# Editing a nanobody against a bacterial DUF4864 protein

A lone tyrosine sits in a loop among the helices and strands of one surface of the target, a bacterial DUF4864 domain-containing protein. The binder is a 124-residue nanobody with three variable loops, CDR1 to CDR3.

Target sequence: MTTADEAAIADIIQQQLAAFQADDAELAFSFASPDIQAQFQTADQFMGMVQTMYEPVYRPQSVEFGAIQFIRGRPVQAVTVLGPTGTWVTAYYQMEKQPDDTWRIAGCVLAPVEGETI

Starting nanobody: QVQLVESGGGLVQAGGSLRLSCAASGFTSSLKLSAWFRRAPGKEREFVAAINLRGGSTFYTDSVKGRFTISRDHAKNTVSLQMNSLRPEDTAVYYCAAARYVVIPGIPSLYDYWGQGTRVTVSA

Predicted starting complex, target first:
């Protein structure tokens, strides 16, 4: 994995986080992989899911990018966030390179920061 | 390991109600998200509803919103799906799923544990 790939991955995630802050559902949805887009049909349905299940990344008080690891052949970007209720979680973004060499978010797993429960 | 067992399926007429239950056993304290999926004859599995097991936040597919309610009972380690105003299109095998982390609810491959399914048939 190249430094350019790492920068592109971080940029995609940063743009989606900004789209959440702006409540731009169409833009936020555009960063999702085709499989995710097929599951949610509309950007508004996707945003509703994010607001209810992914509140720490929807309205983070703090965002810190961590390392990228390869897990099952996919790059996974760790992003540690302080959620709006004051709980730290790490979002593990599973990234997918598209045929046109752009990156999309293929999954996001929220895990507690060491020793915490989410 | 966690095991999930669904119950409450059956035959019901359109407009009727059913309550599905998903009983979890084993290392259930590790679970963070539970969901219901369904598979109609000849179709792919589709997402129905999910619940965040810590905070109780819920998410529904649009076609069941307002008719179905997912809920949990911590004391019994169960997740239920109350299905009201049933339609023939709701006919499917319903599967309970659970994950050790909060994941995108509509993607089946992200769930760690699955039940065997319970059949729901809604007659016209």
């Amino acid at each position: 994995m190249t430094t350019a790939d790492e920068a592109a991955i971080a940029d995609i995630i940063q743009q989606q986080l900004a789209a959440f802050q702006a409540d731009d559902a169409e833009l936020a949805f555009s960063f999702a992989s085709p499989d995710i887009q097929a599951q949610f049909q509309t950007a508004d349905q996707f945003m509703g899911m994010v607001q209810t299940m992914y509140e720490p990344v929807y309205r983070p008080q703090s965002v810190e990018f961590g390392a990228i690891q390869f897990i099952r052949g996919r790059p996974v970007q760790a992003v540690t966030v302080l959620g709006p209720t004051g709980t730290w979680v790490t979002a593990y973004y599973q990234m997918e390179k598209q045929p046109d060499d752009t990156w999309r978010i293929a999954g996001c797993v929220l895990a507690p920061v060491e020793g915490e429960t989410i | 390991q966690v095991q999930l067992v669904e119950s409450g399926g059956g035959l019901v007429q359109a407009g009727g109600s059913l309550r599905l239950s998903c009983a979890a056993s084993g290392f259930t304290s590790s679970l963070k998200l539970s969901a219901w999926f369904r598979r109609a004859p000849g179709k792919e599995r589709e997402f129905v509803a999910a619940i965040n097991l810590r905070g109780g936040s819920t998410f529904y597919t649009d076609s069941v919103k307002g008719r179905f309610t997912i809920s949990r009972d911590h004391a019994k380690n169960t997740v239920s799906l109350q299905m009201n105003s049933l339609r023939p299109e709701d006919t499917a095998v319903y599967y309970c799923a659970a994950a050790r982390y909060v994941v995108i609810p509509g993607i089946p491959s992200l769930y760690d544990y699955w039940g065997q399914g319970t059949r729901v048939t809604v007659s016209a």

Residues are numbered sequentially along each chain, without an antibody numbering scheme. All structures and binding changes here are computational predictions, and none is an experimental observation.

## Step 1: G106F

Problem. Gly106, in the nanobody's CDR3, only grazes target Gln39. Is predicted binding better after G106F, or not?

Solution. It is far worse, so the starting design stays. The variant cannot be placed confidently on the target, leaving no contacts to explain the loss. A rigid aromatic ring may be hard to accommodate in this version of the loop.

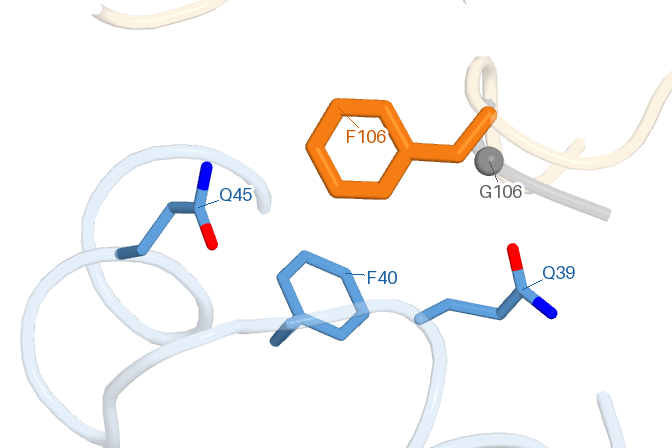
G106F is shown with the old residue in gray, the new one in orange, and target Gln39, Phe40 and Gln45 in blue. Only one of the repeated predictions is pictured each time, with dashes for its possible hydrogen bonds; the text follows the consensus of the predictions, so the two can differ.

## Step 2: R54W

Problem. Arg54 in CDR2 rests against target Thr117 and Ile118. Would R54W be expected to mature affinity?

Solution. No, predicted affinity stays about flat, and arginine remains. Tryptophan lies against target Leu110, Ala111 and Pro112 instead, while binder Asn52 takes over from Leu33 in touching target Met53. The two sets of contacts may be of similar worth.

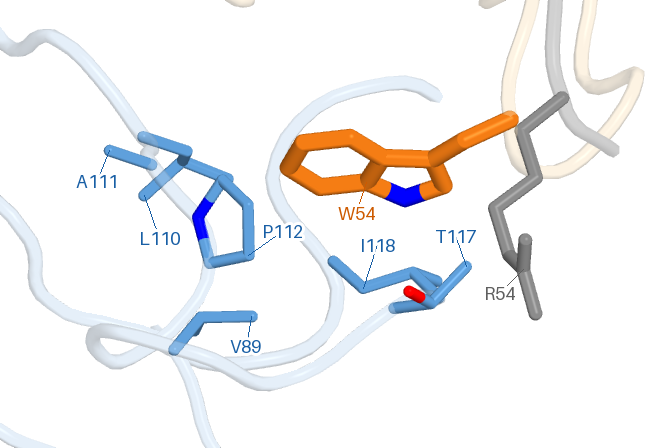
R54W is shown with target Leu110, Ala111, Pro112, Thr117 and Ile118.

## Step 3: I104L

Problem. Ile104 in CDR3 contacts target Ile36, Phe40, Met49, Tyr54 and Gly107, and its backbone hydrogen-bonds to that tyrosine. Say whether I104L raises predicted binding.

Solution. It does, by a large margin, and I104L is carried forward. Leucine keeps the hydrogen bond and the contacts with target Ile36, Met49 and Tyr54. Elsewhere, binder Ser57 meets target Thr52, and the framework hydrogen-bonds to target Gln45 through Lys65 and the Tyr60 backbone, although binder Leu33 leaves target Met53. Leucine branches farther from the backbone than isoleucine, which may seat the whole nanobody better on this hydrophobic patch.

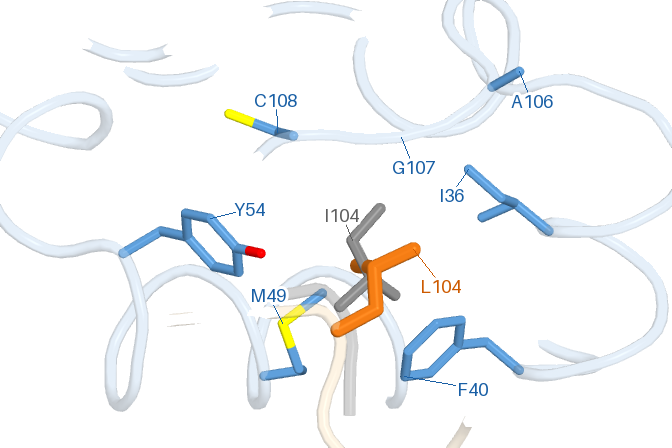
I104L is shown among target Ile36, Phe40, Met49, Tyr54 and Gly107.

## Step 4: V102I

Problem. Val102 in CDR3 touches target Met53, Tyr54 and Leu110, and shares a backbone-to-backbone hydrogen bond with that leucine. Tag the prediction for V102I as better, worse or a tie.

Solution. Better, so V102I joins I104L in the best design so far. Isoleucine keeps the same partners and hydrogen bond, and binder Leu33 regains target Met53. The extra carbon probably fills this nonpolar space more snugly without disturbing the backbone pairing.

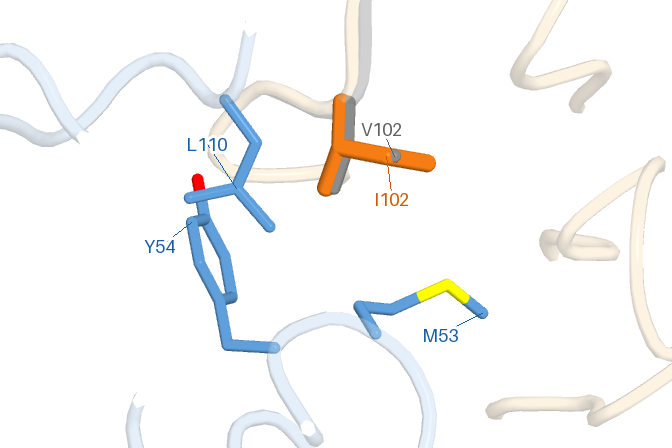
V102I is shown beside target Met53, Tyr54 and Leu110.

## Step 5: K32R

Problem. Lys32 in CDR1 makes only glancing contact with target Ile118. Is modelled binding better after K32R, or not?

Solution. It is essentially unchanged, and lysine stays. Arginine leans more fully on target Ile118, and binder Ser57 hydrogen-bonds to the backbone of target Thr52. One long, positively charged side chain seems to serve as well as the other.

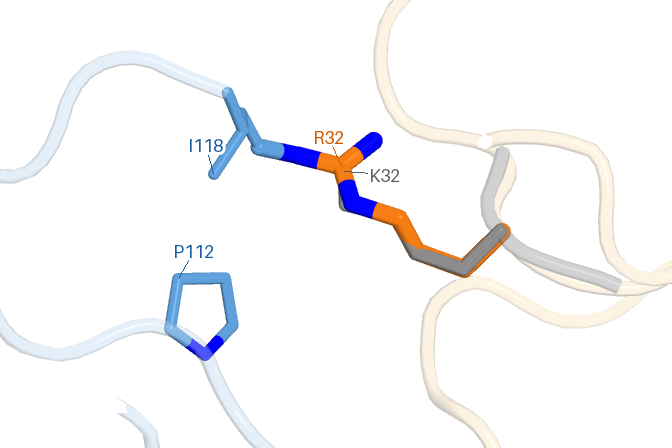
K32R is shown near target Pro112 and Ile118.

## Step 6: F59Y

Problem. Phe59 in CDR2 lies against the target's helical residues Phe40, Gln45, Gly48 and Met49. Would F59Y count as affinity-maturing in the model?

Solution. No, it erodes predicted affinity and is dropped. Tyrosine keeps those contacts and adds a hydrogen bond to target Gln45, while binder Leu104 reaches target Phe40. These gains do not explain the loss. Possibly, stripping water from the hydroxyl costs more than its new bond repays.

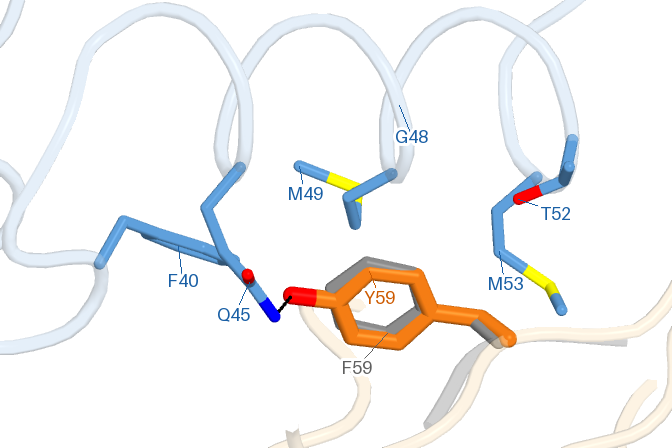
F59Y is shown with target Phe40, Gln45, Gly48 and Met49.

## Step 7: K32V

Problem. Binder Lys32 still just brushes target Ile118. Say whether K32V raises computed binding.

Solution. It doesn't; it lowers it, so lysine is retained. Valine finds no lasting partner, and binder Leu33 and Asn52 both lose target Met53. Since arginine is tolerated here, a long or charged side chain may help position nearby residues in a way that short, branched valine cannot.

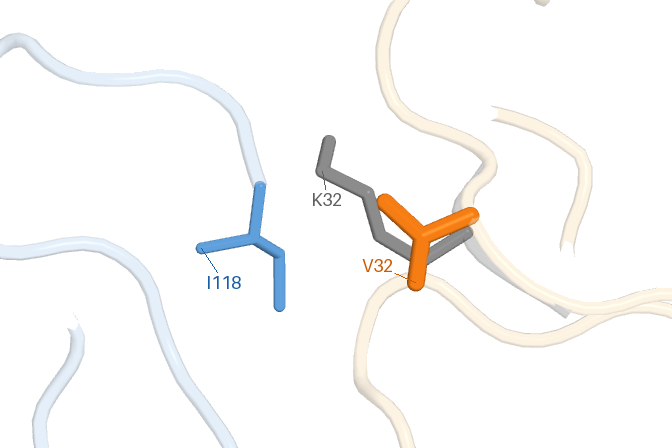
K32V is shown with target Ile118.

## Step 8: T58V

Problem. Thr58 in CDR2 skims target Thr52 and Met53. Is T58V predicted to be better, worse or a tie?

Solution. A tie, and threonine stays. Valine touches the same residues just as lightly. It has a methyl where threonine has a hydroxyl, so that hydroxyl probably contributes little.

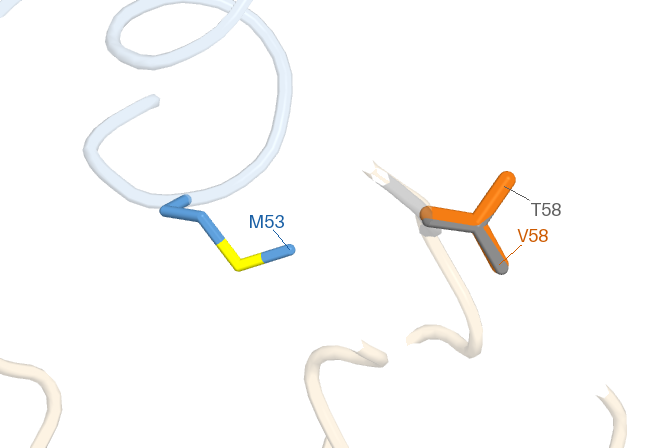
T58V is shown near target Met53.

## Step 9: G106S

Problem. Gly106 in CDR3 remains in faint contact with target Gln39. Is binding expected to be better after G106S, or not?

Solution. It is predicted to be about the same, and glycine stays. Serine hydrogen-bonds to target Gln39, but binder Tyr60 and Lys65 lose their bonds to target Gln45, and binder Leu104 no longer presses against target Tyr54. The local gain may be cancelled by these losses.

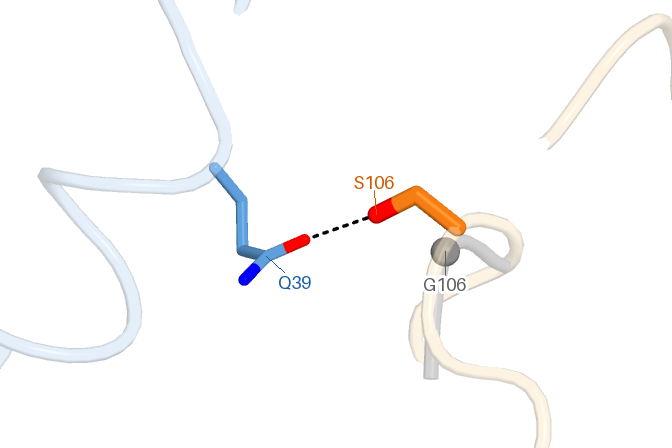
G106S is shown beside target Gln39.

## Step 10: P105N

Problem. Pro105 in CDR3 sits against target Met49. Would P105N be considered an affinity-maturing edit in the prediction?

Solution. No, computed affinity falls sharply, and proline is kept. No reliable bound arrangement emerges, so any explanation is tentative. Proline restricts the backbone and offers a nonpolar ring to methionine, and the more flexible, polar asparagine gives up both properties.

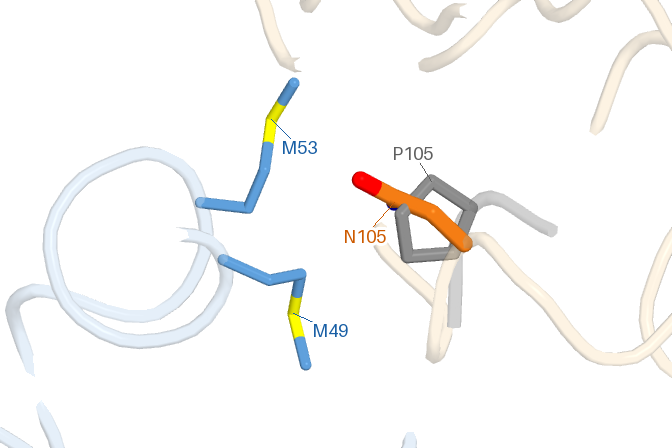
P105N is shown with target Met49 and Met53.

## Step 11: I107F

Problem. Ile107 in CDR3 scarcely reaches target Gln39. Say whether I107F raises modelled binding.

Solution. It does, and the best design so far becomes V102I/I104L/I107F. Phenylalanine settles against target Ile36 and Gln39. Its longer, flatter side chain probably covers helical surface that isoleucine leaves exposed, extending the patch engaged by binder Leu104.

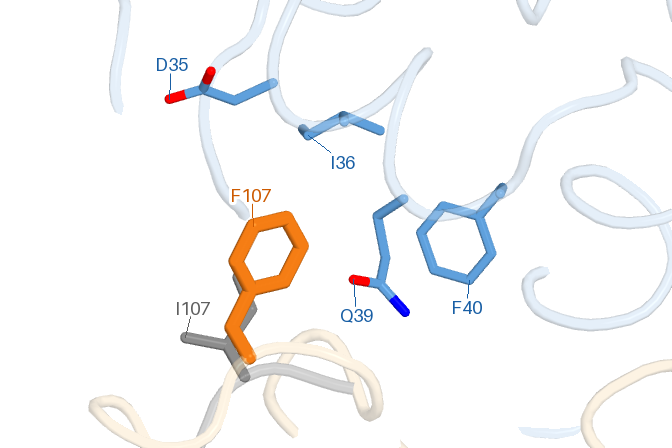
I107F is shown with target Asp35, Ile36, Gln39 and Phe40.

## Step 12: R54Y

Problem. In the best design so far, binder Arg54 has only a slight contact with target Thr87. Tag the expected result of R54Y as better, worse or a tie.

Solution. A tie, so the edit is set aside. The new ring likewise only grazes target Thr87, and the backbone of binder Val103 gains a hydrogen bond to target Tyr54. This CDR2 position seems too peripheral for a ring to help.

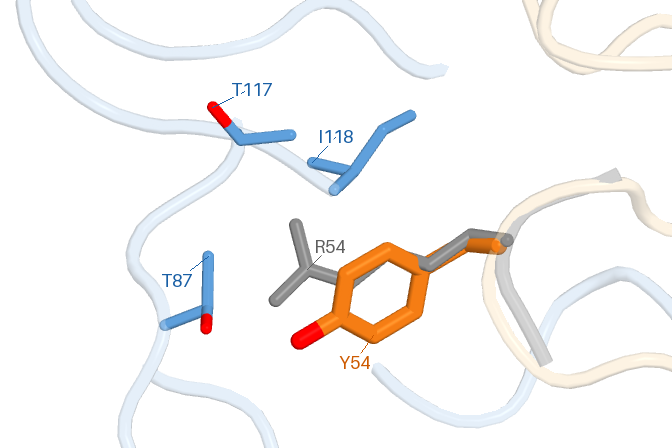
R54Y is shown with target Thr87, Thr117 and Ile118.

## Step 13: G106L

Problem. Binder Gly106 again offers only a light touch on target Gln39. Is computed binding better after G106L, or not?

Solution. It is roughly unchanged, and glycine remains. Leucine contacts target Gln39 and Phe40, and its backbone hydrogen-bonds to that glutamine. The binder's Val103 backbone also bonds to target Tyr54, but the framework bonds to target Gln45 disappear, suggesting a trade like the one with serine. Because leucine fits, bulk alone does not explain G106F. Ring shape, or the edits adopted since then, may account for the difference.

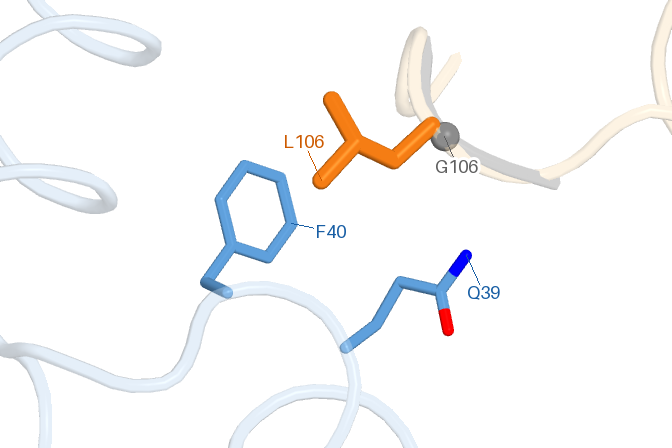
G106L is shown beside target Gln39 and Phe40.

## Step 14: T58A

Problem. Binder Thr58 lies at the fringe of target Thr52 and Met53. Would T58A be predicted to mature affinity?

Solution. No, modelled affinity holds about level, and threonine is kept. Alanine makes the same marginal contacts. Together with T58V, this suggests that neither the hydroxyl nor the branching matters much here.

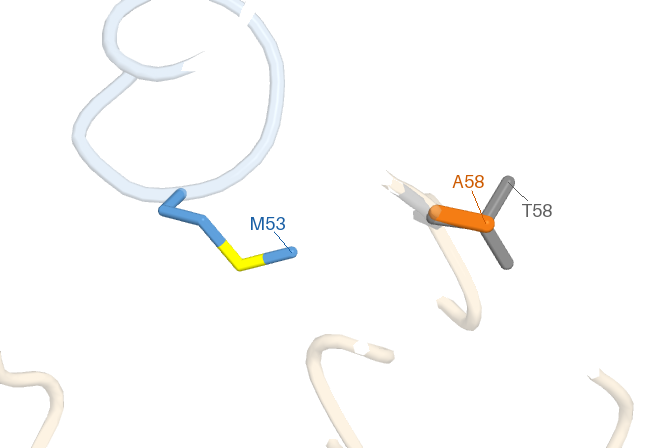
T58A is shown with target Met53.

## Step 15: R54F

Problem. Arg54 in CDR2 still only brushes target Thr87. Say whether R54F raises predicted binding.

Solution. It doesn't; the prediction is about flat, and arginine stays. Phenylalanine has no persistent contact with the target. Binder Val103 gains a backbone hydrogen bond to target Tyr54 but loses touch with target Val109. With no surface to cover, the ring presumably has little to offer.

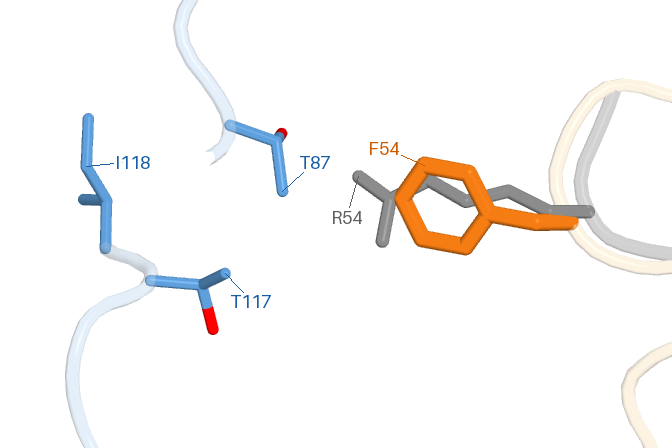
R54F is shown with target Thr87, Thr117 and Ile118.

## Step 16: R54M

Problem. R54M replaces binder Arg54, lightly touching target Thr87, with a flexible, uncharged side chain. Is the computed result better, worse or a tie?

Solution. A tie, and the edit is not adopted. Methionine holds no steady contact, though binder Asn52 hydrogen-bonds to the backbone of target Thr52, and the binder's Val103 backbone to target Tyr54. Arginine's charge appears dispensable.

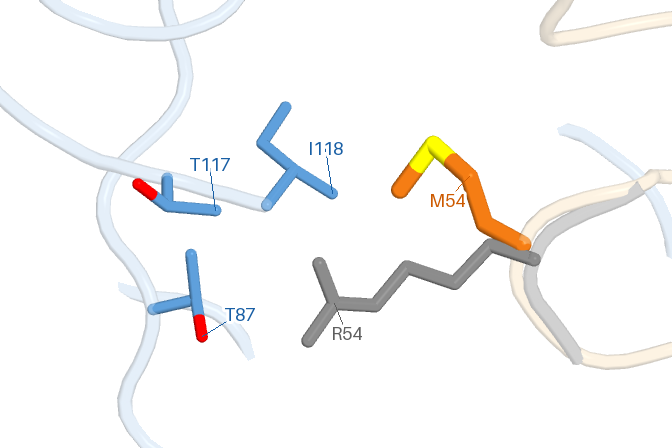
R54M is shown with target Thr87, Thr117 and Ile118.

## Step 17: V103Y

Problem. Val103 in CDR3 rests on Val109 in a target strand. Is predicted binding better after V103Y, or not?

Solution. It is far worse, and valine stays. The modelled complex is too uncertain to supply contacts. Between binder Ile102 and Leu104, both held to the target by backbone hydrogen bonds, there may be no room for a large ring.

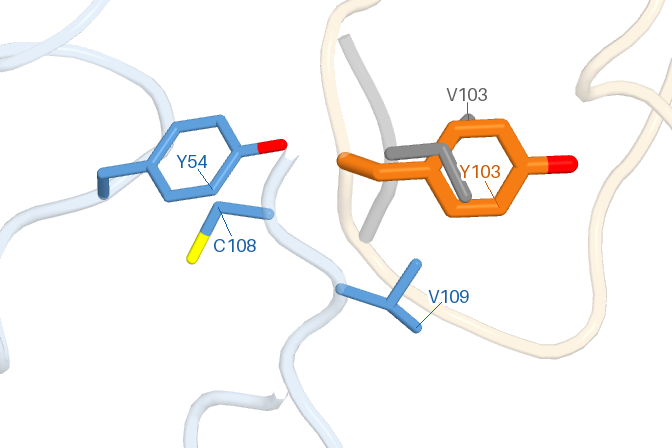
V103Y is shown with target Tyr54, Cys108 and Val109.

## The V102I/I104L/I107F design

The best design overall carries V102I/I104L/I107F, all in CDR3. It is predicted to bind far better than the starting nanobody, and its interface is modelled with confidence.

Final sequence: QVQLVESGGGLVQAGGSLRLSCAASGFTSSLKLSAWFRRAPGKEREFVAAINLRGGSTFYTDSVKGRFTISRDHAKNTVSLQMNSLRPEDTAVYYCAAARYIVLPGFPSLYDYWGQGTRVTVSA

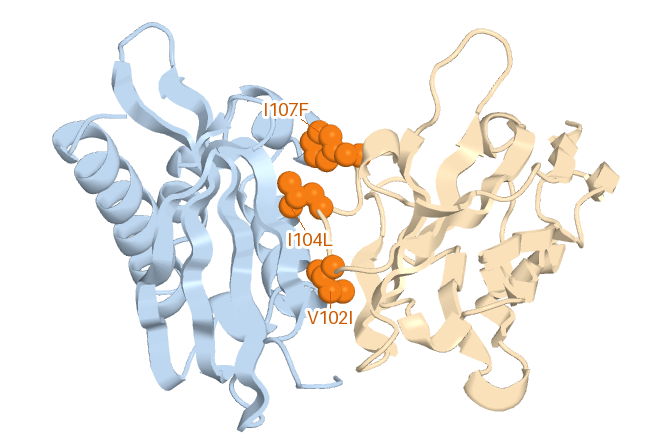
The whole final complex is shown with the target in pale blue, the binder in pale orange, and the side chains that differ from the start as orange spheres.

## What this target wants from a binder

The predictions favor a hydrophobic CDR3 whose side chains are closely matched in shape to the site. Leucine at binder position 104 suits target Ile36, Met49 and Tyr54, while isoleucine at 102 suits target Met53, Tyr54 and Leu110, and both also make backbone hydrogen bonds. Phenylalanine at 107 covers target Ile36 and Gln39, with a compact valine at 103 and proline at 105 completing the set.

Outside CDR3, the predictions favor phenylalanine over tyrosine at binder position 59, and lysine or arginine over valine at 32. Framework Tyr60 and Lys65 supply hydrogen bonds to target Gln45, whereas binder positions 54 and 58 tolerate every edit tried without benefiting.

The largest predicted losses come with phenylalanine at binder position 106, asparagine at 105 and tyrosine at 103, so these are best avoided. An added hydrogen bond or contact does not by itself improve predicted binding, and each has to be weighed against what changes across the rest of the interface.